# Editing an antibody Fv against endonuclease V

The target is bacterial endonuclease V, or possibly one domain of it: MLVALDVDYRVQGASAAGVVFRHWTDAAPARTCGAWVAQVEPYEPGAFFRRELPCLLAVLAEVQAPLRTVIVDGYVWLGEGEPGLGAHLHRALGGQVPVVGVAKKPFRAAPAVPVVRGGSQQPLFVTAIGTDTQAAAAQVAAMHGPHRLPTLLKLADRACRDAPTP

The starting Fv, with heavy (H:) and light (L:) chains each numbered sequentially: VH: QVQLVQSGAEVKKPGASVKVSCKVSGYLTILYITHWVRQAPGKGLEWMGGFSLVENKAIYAQKFQGRVTMTEDTSTDTAYMELSSLRSEDTAVYYCATSPYSTYWSSRFDPWGRGTLVTVSS VL: QSALTQPPSASGSPGQSVTISCTGTSSNIGNTDDISWYQQHPGKAPKLMIYEVSKRPSGVPDRFSGSKSGNTASLTVSGLQAEDEADYYCSSLDSSTGTIVFGTGTKVTVL

Predicted structure:
């Protein structure tokens, strides 16, 4: 299974969502998972992963299926050899699961492959660990949808925002 | 997919300690909380506590606070429960079980180990 | 440490239905969806039958169903079969303590 993850931070905690699908080009998920995290770590500049990583692990625990690739909203690498959120997630999963990062904003030092989609002049920025970054970028480019953001990545964003606070 | 293999039966004297092991074999063990549940002969299930790798933290039932230590060794994927100052009423089958990681722990335990009989007798 | 209250026993004939109650408080039943049910045959480890009030794990037959109303959760076993003769336990997270509690257990006999 492929899983696209996103997190929505709120005053009371964080809503994490996972969109589970079989093929990169799928138009609809096999299913959607959610998790609520009541005790969110404070934001630390340069250590953003400390806040988001527990949220991602909580929703991944609900997937309960073999993971082929996990897709995060952000960077795997912030620079050559400098781990971002995706690299920290890959390490937390024992190095057993490829992680692809899809970021909406550039980060100058990041070794990202730009992906232009849907008539947008603003590319998506793809980084990866455990798989070839150029191959991952080609897969992101081929994902379903007529817009800059693929259908299933947009669904992950919407799912975490639309889930009610417990 | 996850399998839990527990250490063998133990016989202890009152006042001793016991350390029961539970090897967690499976996929992505960081995504699970390991719990310990005991059952005295002819009695019900009693939650003792659990350990989260993500939070590096144990939570214990109040009854066992101060007598129990729960740990997990990531190099061997083995959880441990150590119970000290043993009494005859600690004679029970001790189970390990797992739940999916969450920040509020859940009662959704699947799978369970086969159990480890600990007998406390003089 | 509190326990969830269950009847000590229940019985039914093959093909009938049996409902087991599990009564607690607002903090461990009424205000939570984290309610699970376990089946335990003699000499065996418990088996998860229901989680999150009413969800069945893969491989659990649909004749096992769960519900709750107020501070009482219920497990219903329909189409009762001889293999359903076992002990049954409910369990929940008590939000006031952050700890797991089990019910007192119910022995189901198939007549």
């Amino acid at each position: 299974m492929l899983v696209a993850l996103d997190v929505d931070y709120r005053v009371q905690g964080a809503s994490a969502a996972g969109v589970v699908f079989r093929h990169w080009t799928d138009a609809a998920p096999a299913r959607t998972c959610g998790a609520w995290v009541a005790q969110v770590e404070p934001y630390e500049p340069g250590a953003f992963f400390r806040r988001e990583l527990p949220c991602l692990l909580a929703v991944l625990a609900e997937v309960q299926a073999p993971l082929r690739t996990v897709i995060v909203d952000g960077y795997v690498w912030l620079g050559e050899g400098e781990p971002g959120l995706g690299a920290h997630l890959h390490r937390a999963l024992g190095g057993q699961v490829p992680v692809v990062g899809v970021a909406k904003k550039p980060f100058r030092a990041a070794p990202a492959v730009p992906v232009v989609r849907g008539g947008s002049q603003q590319p998506l920025f793809v980084t990866a660990i455990g798989t070839d970054t150029q191959a991952a970028a080609a897969q992101v480019a081929a994902m379903h949808g007529p817009h800059r953001l693929p259908t299933l990545l947009k669904l992950a964003d919407r799912a975490c925002r639309d889930a009610p606070t417990p | 997919q996850v399998q839990l293999v527990q250490s063998g039966a133990e016989v202890k004297k009152p006042g001793a300690s016991v350390k029961v092991s539970c090897k967690v074999s499976g996929y992505l063990t960081i995504l699970y909380i390991t719990h310990w549940v005991r059952q005295a002969p002819g009695k019900g299930l009693e939650w003792m506590g659990g350990f989260s790798l993500v939070e590096n933290k144990a939570i214990y039932a109040q009854k066992f606070q101060g007598r129990v230590t729960m740990t997990e060794d990531t190099s061997t994927d083995t959880a441990y429960m150590e119970l000290s100052s043993l009494r005859s009423e600690d004679t029970a089958v001790y189970y390990c079980a797992t739940s999916p990681y969450s920040t509020y722990w859940s009662s959704r335990f699947d799978p369970w180990g086969r159990g480890t009989l600990v007998t406390v007798s003089s | 440490q509190s326990a969830l209250t269950q009847p000590p026993s229940a019985s039914g004939s093959p093909g009938q239905s049996v409902t087991i109650s599990c009564t607690g408080t607002s903090s461990n039943i009424g205000n939570t969806d984290d309610i699970s049910w376990y089946q335990q045959h003699p000499g065996k480890a418990p088996k998860l039958m229901i989680y999150e009030v009413s969800k069945r794990p893969s491989g659990v037959p649909d004749r096992f169903s769960g519900s709750k109303s107020g501070n009482t959760a219920s497990l219903t076993v329909s189409g009762l079969q001889a293999e359903d003769e076992a002990d049954y336990y409910c369990s929940s997270l008590d939000s006031s303590t952050g700890t797991i509690v089990f019910g007192t257990g119910t022995k189901v006999t198939v007549l």

Every structure and change in binding described here is predicted, not measured.

## 1. H:Y27F + H:Y104R

Q: Is this variant predicted to bind the target more strongly?

A: Yes, it appears to bind more strongly, and it becomes the parent sequence. In CDR-H1, H:Y27 rests against target P66 and L67 and hydrogen-bonds to the L67 backbone; phenylalanine, lacking the hydroxyl, keeps only P66. In CDR-H3, arginine gives up the contact between H:Y104 and target A38. These losses do not explain the gain.

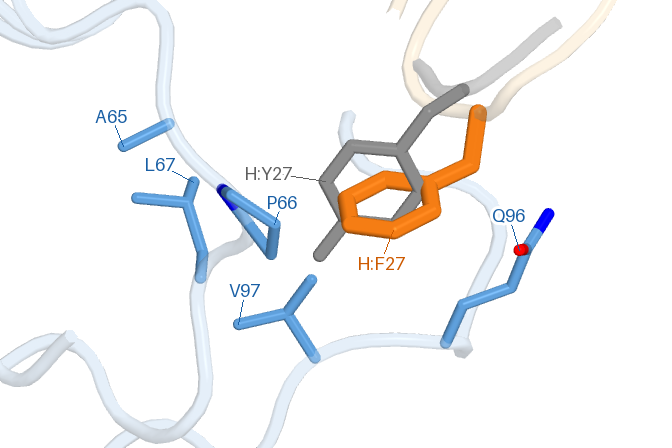
H:Y27F near target P66 and L67, with the old side chain gray, the new one orange and target residues blue. Here and below, any dashes link polar atoms that lie close in one sampled model; the text counts only contacts that most of the models share.

## 2. H:V54L + H:Y101K

Q: Is predicted binding gained or reduced with these edits?

A: Greatly reduced, so the parent sequence stays. H:V54 in CDR-H2 and H:Y101 in CDR-H3 both meet L57 on a target helix, and the tyrosine also covers A58. The variant cannot be placed reliably. Lysine may suit this nonpolar surface poorly, or the longer leucine may crowd it.

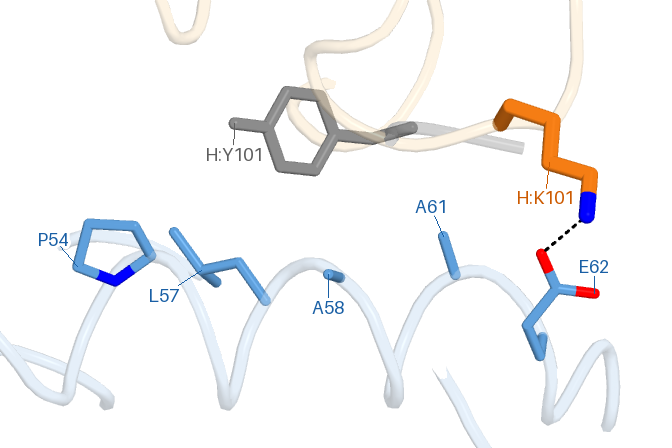
H:Y101K beside target P54, L57 and A58.

## 3. H:F27Y + H:Y101F

Q: What is the predicted binding consequence of this variant?

A: Reduced binding, and neither edit is kept. One hydroxyl returns beside target P66, while another leaves the ring lying over target L57 and A58. The resulting complex is uncertain. Since the starting design accommodates H:Y27, suspicion leans toward H:Y101F, though that edit is not tested alone.

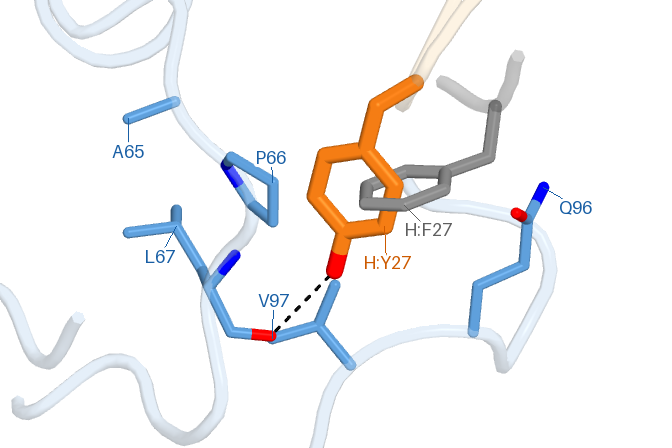
H:F27Y near target P66, L67 and V97.

## 4. H:P100I + H:Y101P

Q: How do these edits alter the modelled interaction with the target?

A: The interaction is sharply diminished, and the parent sequence stands. H:P100 normally sits against target A61, next to the H:Y101 contact with L57 and A58. No dependable binding geometry emerges. Moving the proline along by one position may reshape CDR-H3, besides removing the aromatic ring.

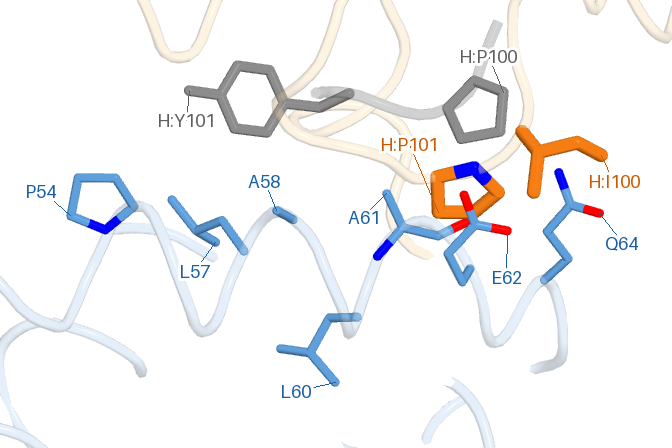
H:P100I + H:Y101P laid onto the parent's pose, near target L57, A58 and A61.

## 5. H:I30V + H:R104E

Q: Would these edits likely compromise the binder's hold on the target?

A: Unlikely; the hold is predicted to tighten greatly, and both edits carry forward. Shortening H:I30 to valine shifts its contact from target A92 to L93. H:E104 hydrogen-bonds to target Q39, where arginine had no lasting partner. The unedited H:F27 also gains target L67 and V97. CDR-H1 may be settling more snugly into this hydrophobic patch, but the credit belongs to the pair.

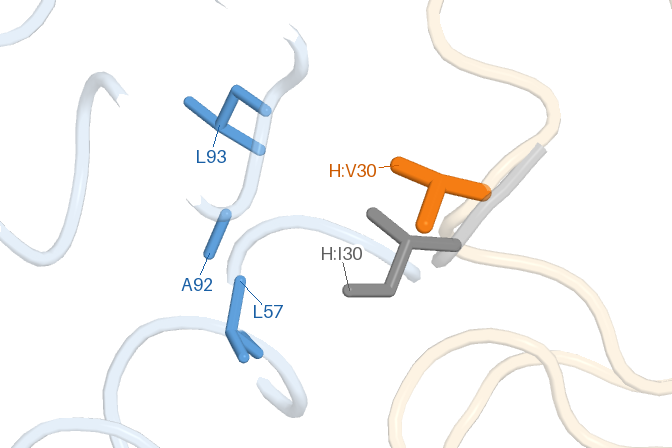
H:I30V near target L57, A92 and L93.

## 6. H:L31V + H:Y32I

Q: Are these edits expected to make the binder stickier?

A: No, likely far less sticky, and both are dropped. In CDR-H1, H:L31 bridges target L57, L60, A61 and L93, while H:Y32 grazes A61 and Q64. The variant finds no convincing position. Valine may be too short to span that surface, and adjacent β-branched residues could strain the loop.

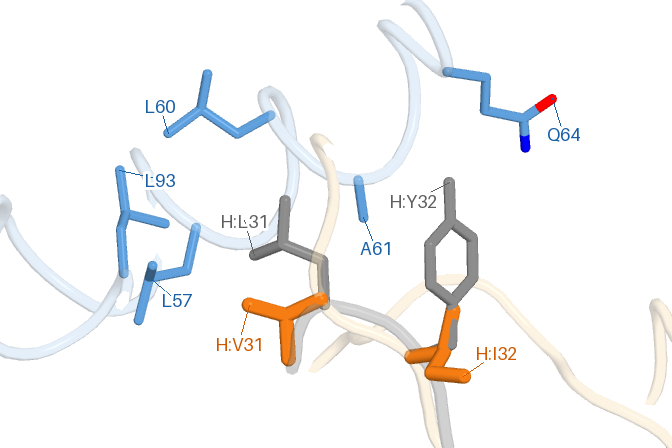
H:L31V + H:Y32I laid onto the parent's pose, near target L57, L60, A61 and L93.

## 7. H:F27Y + H:L28F + H:R108K

Q: Is this variant predicted to bind more strongly?

A: No, it appears to bind much more weakly, leaving the parent sequence unchanged. H:F27 lies against target P66, L67 and V97, H:L28 against L93, Q96 and V97, and H:R108 in CDR-H3 forms a salt bridge with target E62. The variant's placement is unresolved. Larger side chains may crowd CDR-H1, and lysine keeps arginine's charge but has less reach.

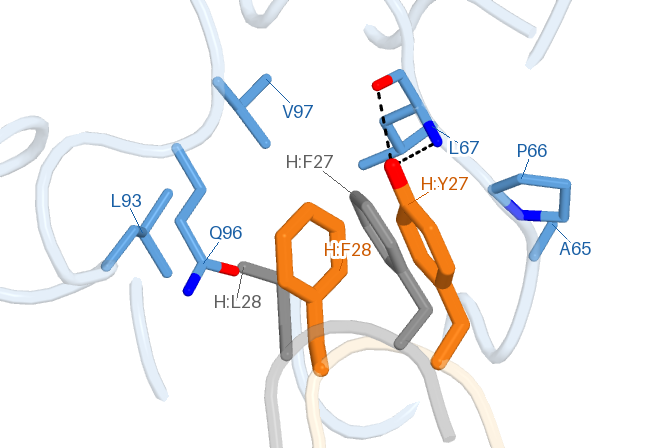
H:F27Y + H:L28F near target P66, L67, L93 and V97.

## 8. H:Y101Q + H:T103A

Q: Is computed binding gained or reduced with these edits?

A: Heavily reduced; the parent sequence remains. Glutamine replaces the ring covering target L57 and A58, and alanine trims H:T103, which meets V37 on a target strand in the starting design. No trustworthy complex results. Both edits remove surface that CDR-H3 could bury, a plausible cause.

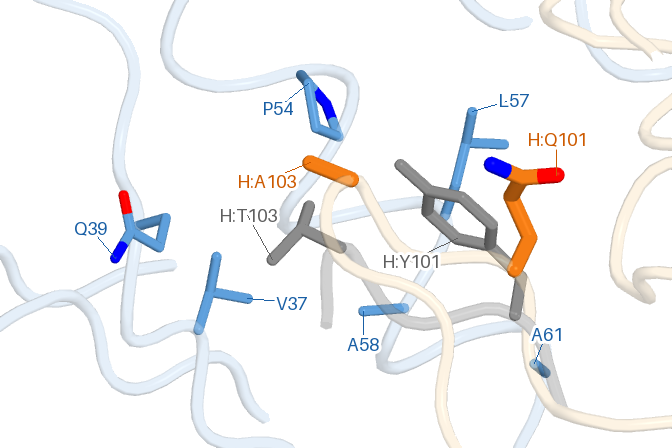
H:Y101Q + H:T103A near target V37, L57 and A58.

## 9. L:D33N + L:D34Y

Q: What does this variant mean for predicted binding?

A: Enhanced binding, and it becomes the parent sequence. Neither CDR-L1 aspartate engages the target consistently. Afterward, L:N33 brushes target P166 and L:Y34 brushes target W36. Such faint contacts explain little; shedding negative charge at the edge of the interface may contribute.

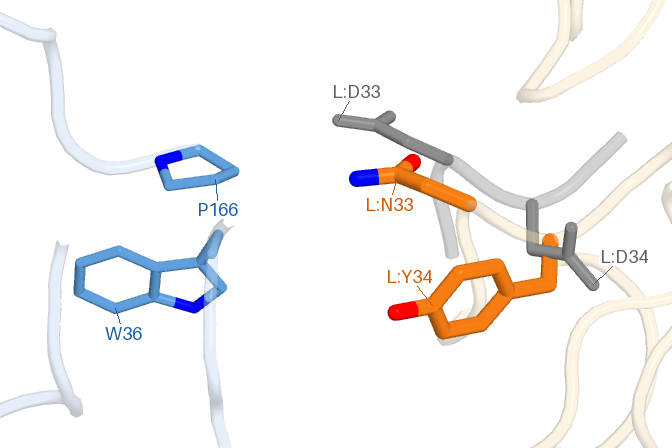
L:D33N + L:D34Y near target W36 and P166.

## 10. H:F27L + H:V54F + H:Y101N

Q: How do these edits alter the predicted interaction?

A: It is strongly diminished, and none is retained. The rings of H:F27, against target P66, L67 and V97, and H:Y101, against L57 and A58, give way to smaller side chains. Meanwhile H:V54, only just reaching target L57, becomes much bulkier. With the variant's position uncertain, lost aromatic packing and crowding are both possible causes.

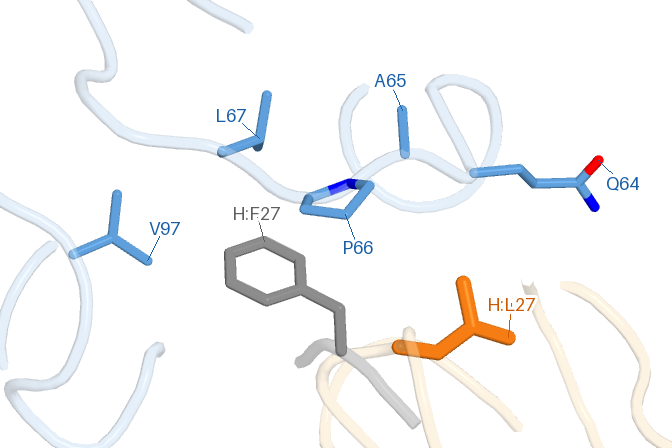
H:F27L near target P66, L67 and V97.

## 11. H:F27V + H:Y32H

Q: Would these edits likely compromise the modelled hold on the target?

A: Yes, likely compromising it, so the parent sequence is kept. H:V27 loses the ring's contacts with target P66, L67 and V97, and H:H32 loses tyrosine's light touch on A61 and Q64. The neighboring H:L28 also lets go of target V97, suggesting that the smaller side chains loosen the loop as a whole.

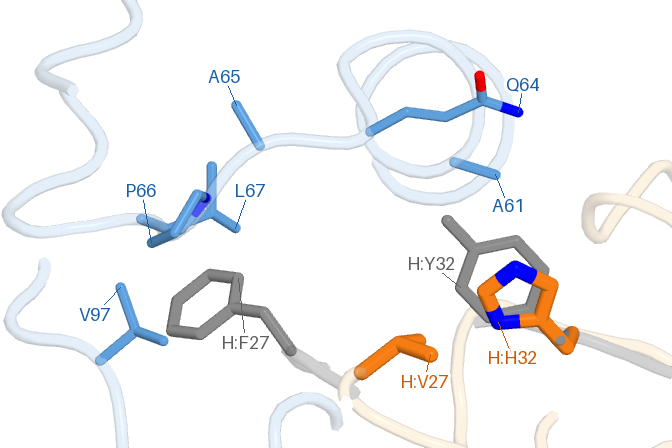
H:F27V + H:Y32H near target A61, Q64, P66, L67 and V97.

## 12. H:L53K + H:W105F + L:L93R

Q: Are these edits expected to make the binder stickier?

A: Yes, likely stickier, and all three carry forward. They lie in CDR-H2, CDR-H3 and CDR-L3, respectively, and none holds a persistent target contact before or after. The contacts therefore offer no explanation. Added positive charge or altered loop support might act indirectly.

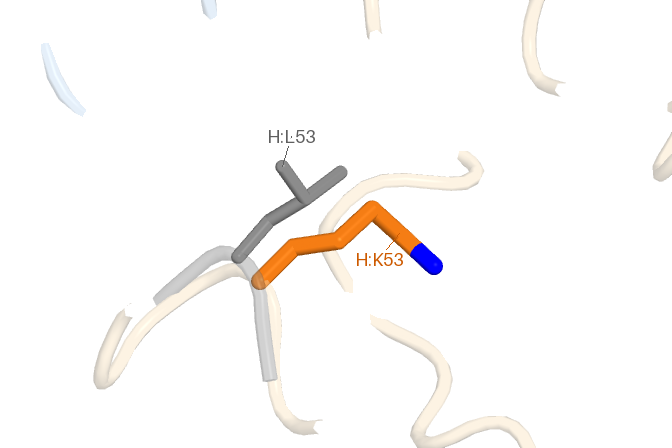
H:L53K, with no target residue close enough to be drawn.

## 13. H:L28I + H:Y32I

Q: Is this variant predicted to bind more strongly?

A: No, it appears to bind far more weakly, and it is set aside. H:L28 reaches target L93, Q96 and V97, whereas isoleucine keeps only L93. H:I32 loses the glancing contact with target A61 and Q64, and H:F27 slips off V97. Isoleucine matches leucine in size but branches nearer the backbone, so shape may matter as well as hydrophobicity.

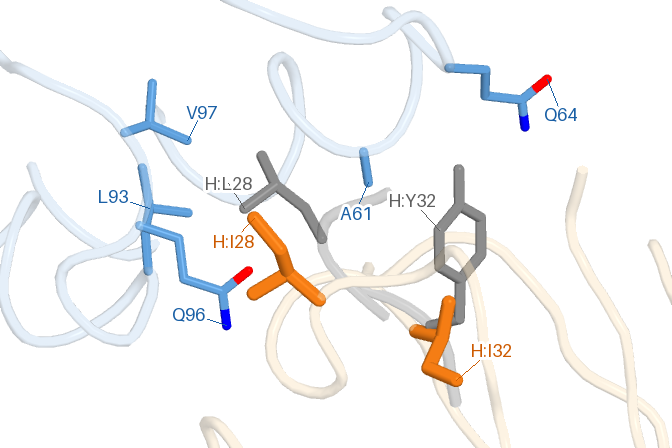
H:L28I + H:Y32I near target A61, Q64, L93, Q96 and V97.

## 14. H:L28F + H:R108L

Q: Is predicted binding gained or reduced with these edits?

A: Markedly reduced, and neither is adopted. Phenylalanine brings a rigid ring to where H:L28 fits against target L93, Q96 and V97, and leucine cannot form the salt bridge that H:R108 makes with target E62. The variant has no reliable placement. As in variant 7, these positions change together, so their effects cannot be separated.

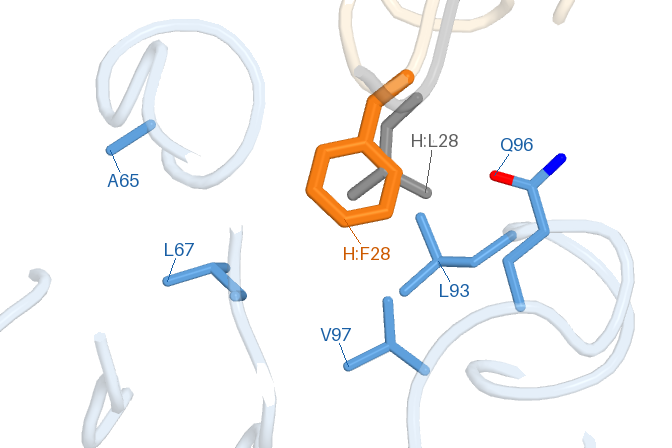
H:L28F near target L93, Q96 and V97.

## What the predictions favor

The best design overall is variant 12: VH: QVQLVQSGAEVKKPGASVKVSCKVSGFLTVLYITHWVRQAPGKGLEWMGGFSKVENKAIYAQKFQGRVTMTEDTSTDTAYMELSSLRSEDTAVYYCATSPYSTEFSSRFDPWGRGTLVTVSS VL: QSALTQPPSASGSPGQSVTISCTGTSSNIGNTNYISWYQQHPGKAPKLMIYEVSKRPSGVPDRFSGSKSGNTASLTVSGLQAEDEADYYCSSRDSSTGTIVFGTGTKVTVL

It carries H:Y27F + H:I30V + H:L53K + H:Y104E + H:W105F + L:D33N + L:D34Y + L:L93R. It is predicted to bind far more strongly than the starting design, through a confidently modelled interface.

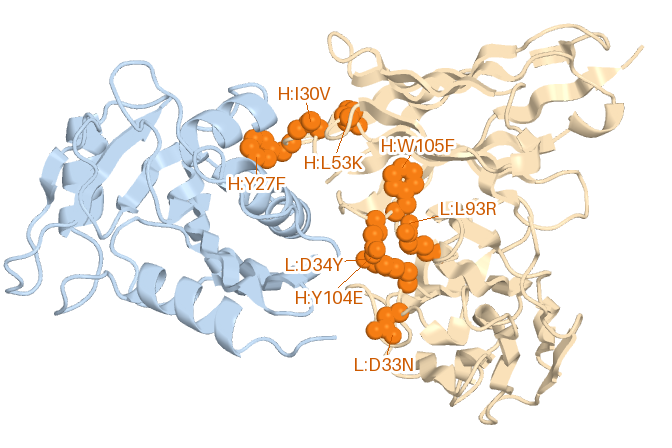
The whole final complex, with the target pale blue, the binder pale orange and side chains that differ from the start as orange spheres.

The predictions favor a mostly hydrophobic grip by the heavy chain. CDR-H1 supplies a phenylalanine at H:27 against target P66, L67 and V97, a leucine at H:28 against L93, Q96 and V97, and a compact valine at H:30 against L93. H:L31 has the reach to join target L57, L60, A61 and L93.

Along the target helix, the favored arrangement is a small H:V54 at L57, H:P100 at A61, and a tyrosine at H:101 over P54, L57 and A58. Polar contacts complete it: H:R108 pairs with target E62, and framework H:Q1 hydrogen-bonds to the backbone of target Q64. The bond from H:E104 to target Q39 is not among the final design's main contacts.

Because edits always come in groups, the cautions are inferences. The predictions disfavor shrinking H:F27, enlarging H:V54, and replacing H:L28, H:L31, H:Y32, H:P100, H:Y101 or H:R108, even with similar residues. They favor keeping that core intact and varying the positions around it.